The surface covered by this binder was mostly helical, running from a patch of leucines and polar side chains to a partly hydrophobic stretch near the end of the target chain. The target was a response regulator from Anaerococcus, possibly just one domain of it, and the binder was a 94-residue minibinder. Every structure and outcome here came from computational prediction, and none was measured in an experiment.

Target sequence: MKILLLDDHKIFGQSLKQLLKEQDDIELCDYISSIDKLFRRLKVEKYDILLIDINLKHKITGLELIEKILNKYQNQKIIILTSCDLDNYRNTALKLGAKDFINKSIEIEDLFKRIKDVYEGRYKNIYKVNTDLLTKRELEVLNELIRGGIIKKYS

Starting binder: QNYNGADLRGYSPEQILLLRRNALRQVLREGFNENLREVVEYGINKVPESDVLAFFDRGDRMLKKHFSGKMMEVFYEERDKFMERYRELKAAAQ

This is the structural model for those sequences.
Amino acid sequence: MKILLLDDHKIFGQSLKQLLKEQDDIELCDYISSIDKLFRRLKVEKYDILLIDINLKHKITGLELIEKILNKYQNQKIIILTSCDLDNYRNTALKLGAKDFINKSIEIEDLFKRIKDVYEGRYKNIYKVNTDLLTKRELEVLNELIRGGIIKKYS
Amino acid sequence: QNYNGADLRGYSPEQILLLRRNALRQVLREGFNENLREVVEYGINKVPESDVLAFFDRGDRMLKKHFSGKMMEVFYEERDKFMERYRELKAAAQ
């Protein structure tokens, strides 16, 4: 499998990259330290897993990154690896489409197992996007637009 | 505000906005994909770009009455993806 690691802690990032490269089933493991490099790498290489540390100074910036990635790369598998494990932050990341959310205190063998589970489609939390975050009126207007459509006027 | 029964206690306004943007995006993607399939099945050459633009202009007027500017960004992003795909298909059909 091919992994891209994003972590602004360079010593940790380089160390984790070396540990991941020692695994037999990891064909490629790239490391980058900044968001600016992320989208350039995604244009030229297809990764099976993005392993993202969202302790990039601001927790909400990391959540926004999940949205931005999945807006452009809808099927990209994203694992969040972080030192902060607040329940609402974890739940938000998973609802936005992250496949797993892992505390950095995890043992390395357990981390490898979690990565392999995601790669093989064994997700711990399958969050289906639902419309309970839109009001009844918002849904009515959306459905009115969509059902009206483009070609309905031709019949 | 209660969003159709969602329990959002303990969530920041910024987290709520991200979750609402994601929900809107999925509804629009599903609906726009269905509409694109209908256009293709009807005949891409029989559907002028002006009618596609009129659909999105109507959507802009309808939705901006109910959604914030940050939510409307999602509509414009999905519109632009639709227009790109429509133009590709129309060019390929000529």

The starting binder served as the working design, against which new designs were compared. All substitutions were in the binder.

The first design combined A to L at position 6 with L to I at position 19, and came out level in the prediction. The loop leucine kept contact with target D132 and reached L133. On the first helix, the isoleucine still met target T92, K95 and L133 but lost L96. This reshuffling of hydrophobic contacts brought no net benefit and was not kept.

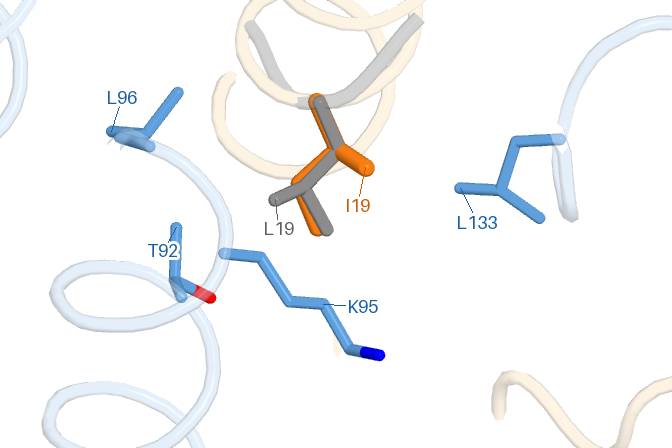
L to I at position 19 near target T92, K95, L96 and L133, with the old side chain gray, the new one orange and the target blue. Throughout, dashed lines are the polar contacts of just the one model drawn; the description keeps to bonds found in a majority of the models.

Y to E at position 3 made no real difference to the prediction. The tyrosine had rested against target L133 from the binder's opening loop, while glutamate found no lasting partner. That aromatic contact was apparently dispensable.

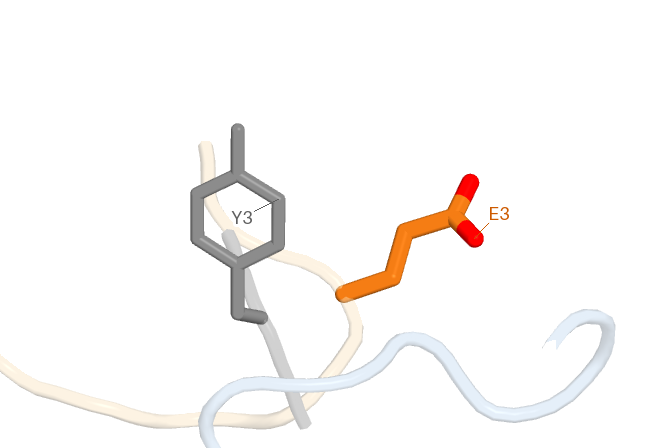
Y to E at position 3, with the old binder overlaid on the new pose and no target residue near enough to draw.

E to F at position 38, together with L to Y at position 63, also finished even. The phenylalanine spread from target I151 onto I150 and Y154. The tyrosine, on the second helix, kept the leucine's contacts with target V141, L142 and L145 and added a hydrogen bond to the L142 backbone. However, binder Y42 lost target I151 and binder V52 lost I150, so the larger rings may simply have traded contacts with other side chains.

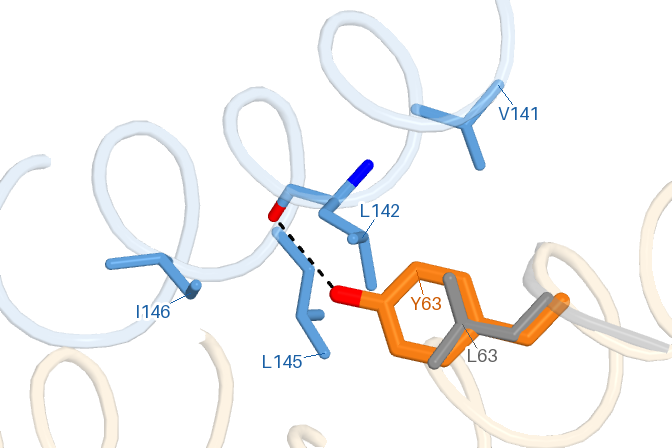
L to Y at position 63, beside target V141, L142, L145 and I146.

Pairing Y to E at position 3 with N to E at position 4 left the prediction about where it was. The original residues had touched target L133 and D132, and neither glutamate held a contact. Binder A6 and A23 picked up L133, which perhaps compensated.

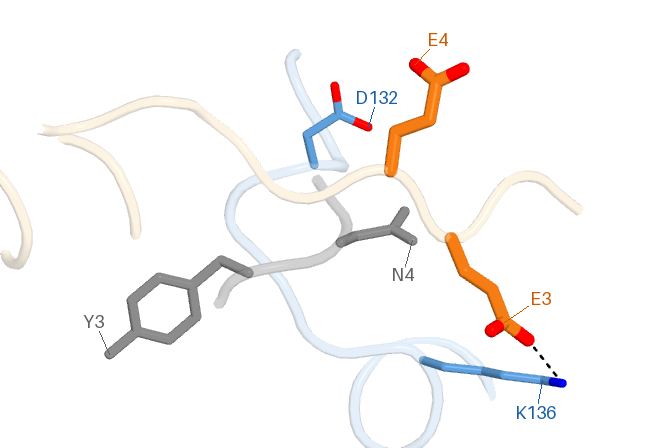
Y to E at position 3 and N to E at position 4 near target D132 and K136, with the old binder overlaid on the new pose.

With Y to F at position 3 and L to F at position 18, the design drew level again. Position 3 stayed against target L133 without its hydroxyl. L18 had nestled among target I60, L63, E64 and L96, but the bulkier phenylalanine made no stable contact. The contacts did not explain why that loss cost so little.

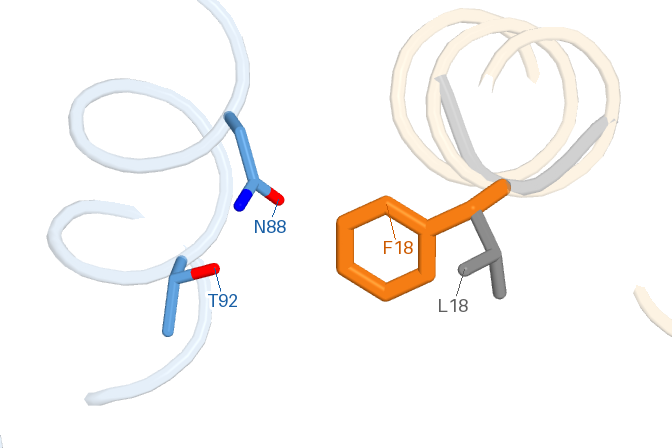
L to F at position 18, with target N88 and T92 and the old binder overlaid on the new pose.

Y to I at position 42 and F to K at position 67 together came out behind in the prediction. The isoleucine preserved the tyrosine's contacts with target I151 and Y154. Binder F67, in the loop after the second helix, had lain against target E138 and L142, and lysine engaged neither, despite a charge complementary to E138. Losing the ring was a plausible cause, though the two substitutions were not tested separately.

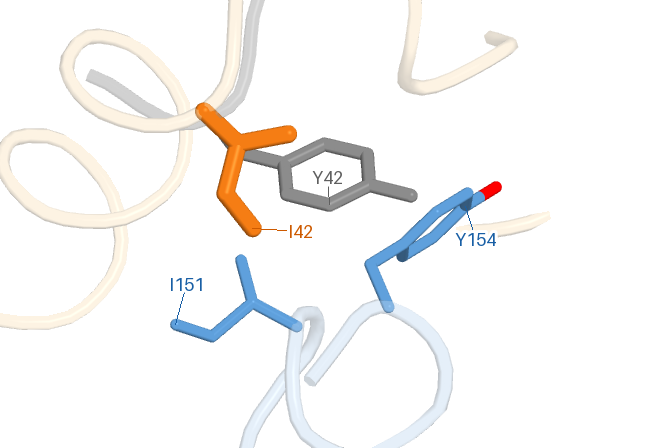
Y to I at position 42 beside target I151 and Y154, with the old binder overlaid on the new pose.

A design carrying Q to L at position 26 and K to M at position 81 neither gained nor lost ground. Leucine touched target V129 much as glutamine had. Methionine gave up the lysine's hydrogen bonds from the third helix to target N71, suggesting that these were not essential. The starting binder remained the working design.

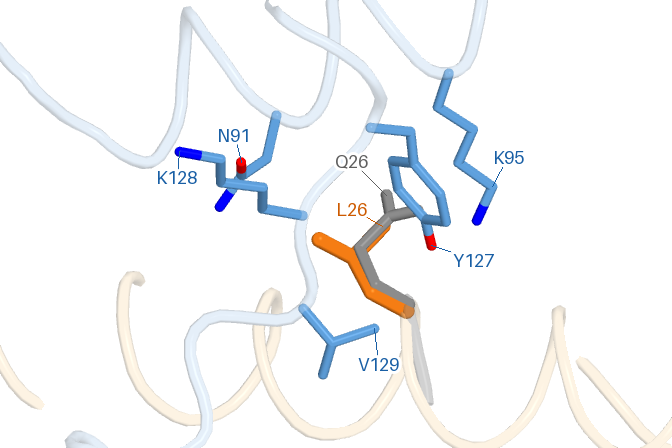
Q to L at position 26 near target K95, Y127, K128 and V129, with the old binder overlaid on the new pose.

N to A at position 22 came out ahead in the prediction and became the working design. The asparagine had hydrogen-bonded to the backbone of target K95 and leaned on L96, whereas alanine only grazed L96. Contacts alone did not account for the gain. Alanine favors a helix more than asparagine does, and it may also have spared the cost of burying a polar group.

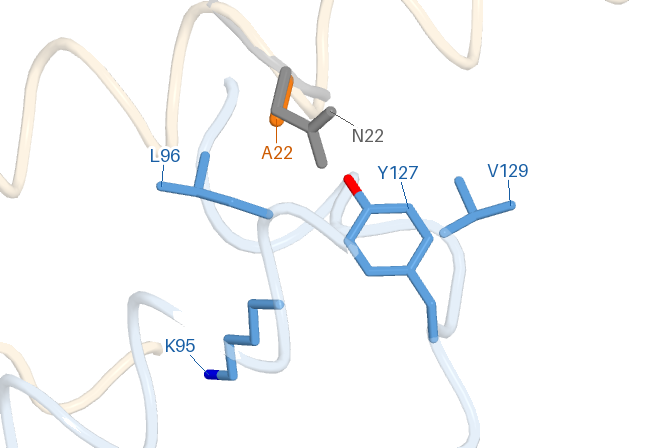
N to A at position 22, near target K95, L96, Y127 and V129.

On that background, Y to W at position 11 fell behind. Tryptophan kept the loop's contact with target N88 and extended to K95. The added contact offered no clear reason for the decline, although a larger, greasier ring may have suited this polar patch poorly.

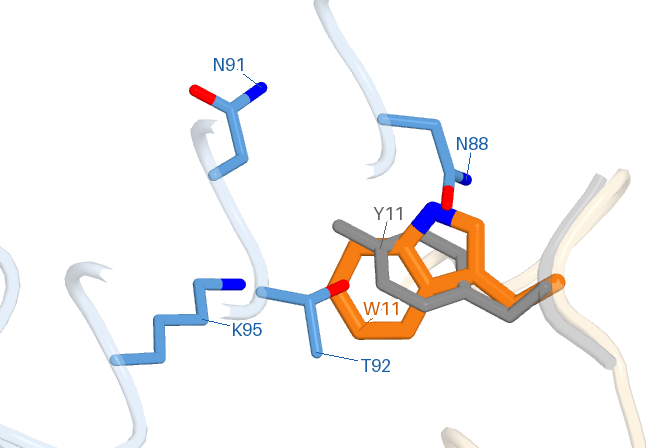
Y to W at position 11, with target N88, N91, T92 and K95.

The prediction put R to W at position 20 behind the working design. Arginine had lain along target L133, hydrogen-bonded to its backbone and formed a salt bridge with E138. Tryptophan could still touch and hydrogen-bond to E138, but it lost L133 and carried no charge. The site seemed to prefer a long, positive side chain able to serve both partners.

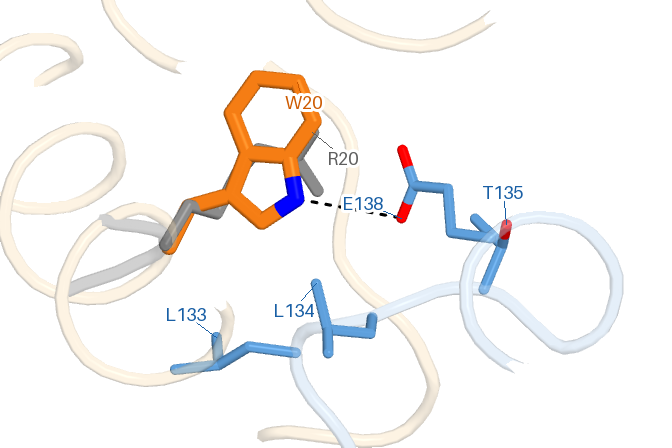
R to W at position 20, beside target L133, L134, T135 and E138.

F to L at position 55 produced a tie, and the phenylalanine stayed. From the second helix, both side chains covered target L145, G149 and I150. Hydrophobic character probably mattered more here than aromaticity.

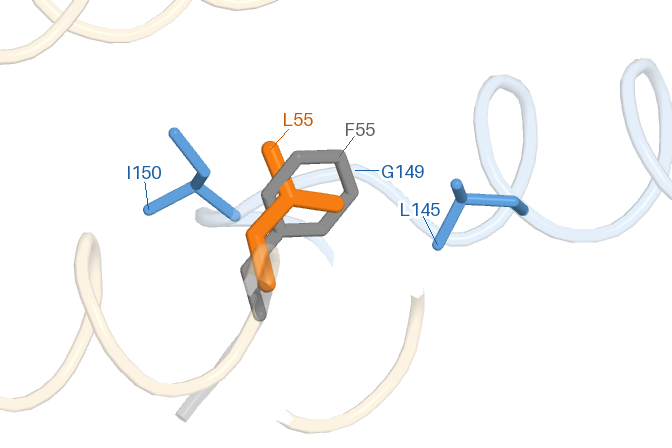
F to L at position 55, against target L145, G149 and I150.

L to V at position 18 plus F to E at position 67 trailed in the prediction. The shorter valine retained target L96 but no longer reached L63, E64 or E67. The new glutamate lost target L142 and sat near the like charge of E138. Either substitution could have hurt, but both designs that placed a charge at binder position 67 had lost ground, pointing tentatively to a preference for the hydrophobic ring.

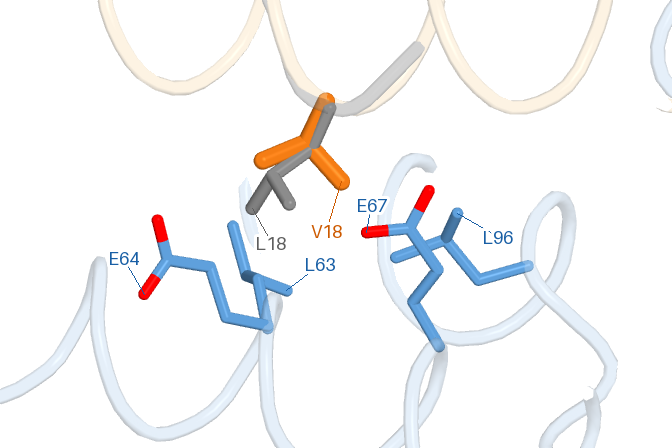
L to V at position 18, near target L63, E64, E67 and L96.

R to A at position 25 came out behind. The arginine had reached from the first helix to touch and hydrogen-bond to target N71, and alanine was left without a partner. With no other substitution involved, this suggested that the long polar side chain contributed to predicted binding.

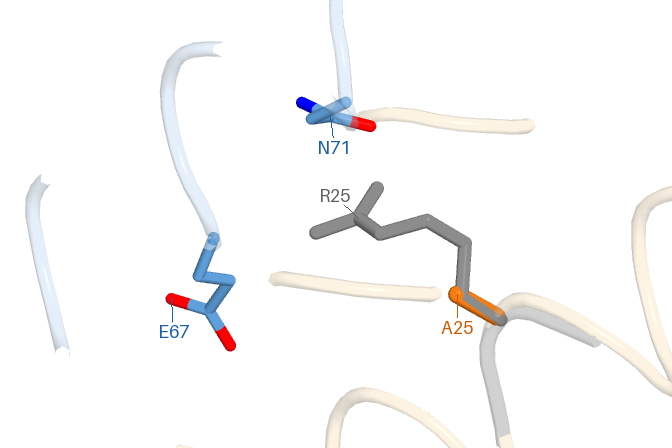
R to A at position 25, with target E67 and N71.

For D to G at position 51, the prediction was essentially unchanged. Aspartate had made a salt bridge with target K153 and a hydrogen bond to Y154, while glycine merely brushed Y154. Binder Y42 gained a hydrogen bond to the Y154 backbone, possibly offsetting the loss. The aspartate was retained.

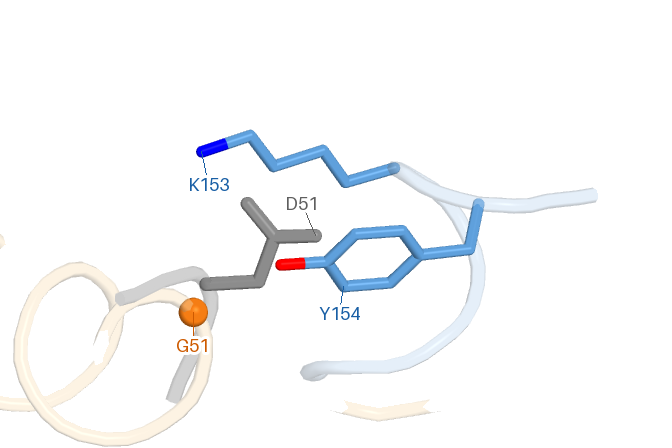
D to G at position 51, beside target K153 and Y154.

A to F at position 6 likewise ended level and was not adopted. The ring exchanged alanine's contact with target D132 for K95 and L133, while binder L8 lost L133. One loop residue appeared to have taken over from another.

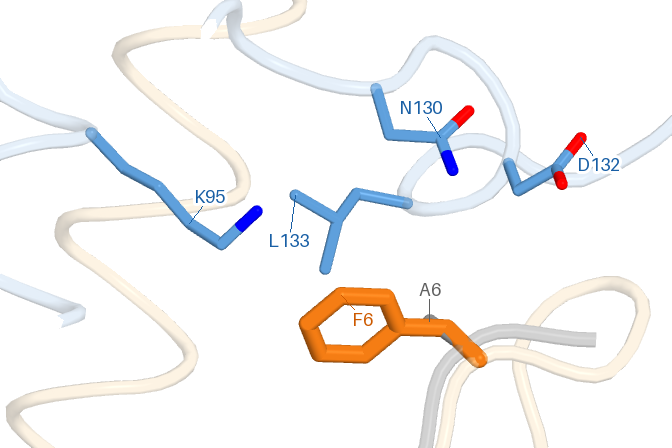
A to F at position 6, near target K95, N130, D132 and L133.

Combining R to S at position 21 with F to V at position 75 left the design behind in the prediction. Serine lost the salt bridge to target E67, although binder R25 formed one instead. On the third helix, valine lost the phenylalanine's faint contact with target L145. The decline could have reflected the missing charge, looser packing within the binder, or both.

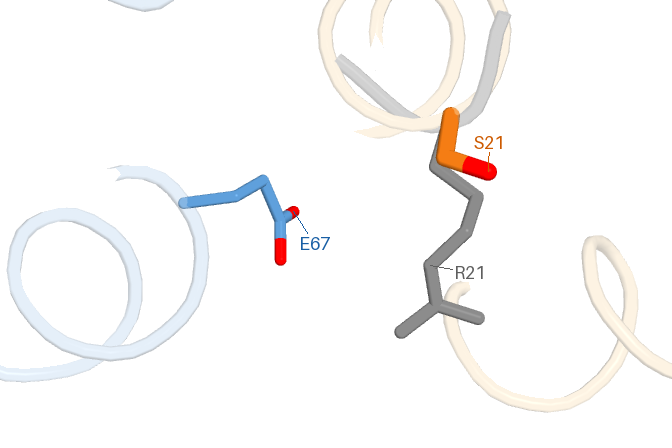
R to S at position 21, with target E67.

Q to L at position 15 with Q to N at position 26 came out ahead, and both were carried forward. Glutamine 15 had touched target L63 and T92. Leucine kept T92 and exchanged L63 for I60, N88 and Y89, while binder E14 and L18 also gained I60. At position 26, a glancing contact with target V129 became a hydrogen bond to its backbone. Better hydrophobic packing and the new bond were both plausible contributors, and neither was tested alone.

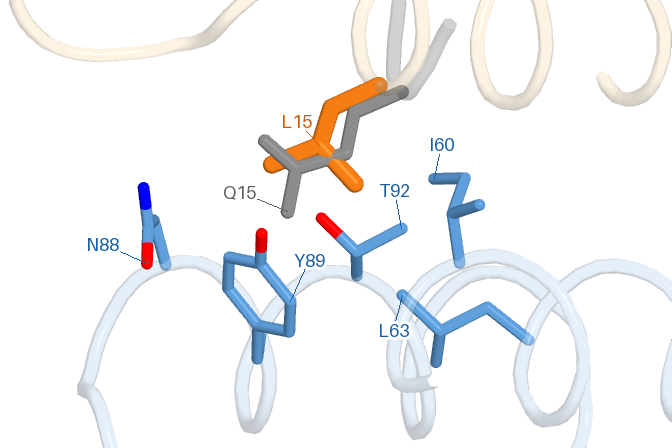
Q to L at position 15, among target I60, L63, N88, Y89 and T92.

That design was the best overall, with L15, A22 and N26 all on its first helix. It came out far ahead of the starting binder in the prediction, and its modelled interface was confident.

Final binder: QNYNGADLRGYSPELILLLRRAALRNVLREGFNENLREVVEYGINKVPESDVLAFFDRGDRMLKKHFSGKMMEVFYEERDKFMERYRELKAAAQ

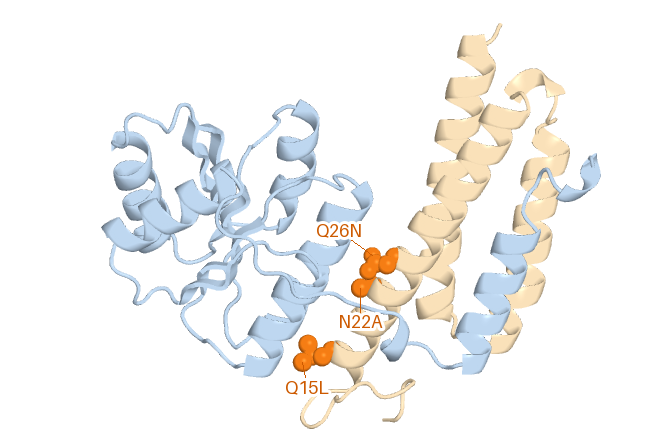
The final complex, with the target pale blue, the binder pale orange and the side chains that differ from the start shown as orange spheres.

For this target, the predictions favored a first helix with hydrophobic side chains at binder positions 15, 18 and 19, facing the patch around target I60, T92 and L96, and a small alanine at 22. Asparagine at 26 suited the backbone of target V129, though its benefit was seen only alongside L15. Arginines belonged at binder position 20 for target L133 and E138, at 25 for N71, and probably at 21 for E67. Further along, binder F55, M62, L63 and F67 covered the largely hydrophobic stretch from target V141 to I150, with leucine tolerated at 55 and tyrosine at 63. Binder positions 3, 4, 6 and 51 were forgiving. The predictions argued against tryptophan at 11 or 20, against trimming R25 to alanine and, less certainly, against a charge at binder position 67.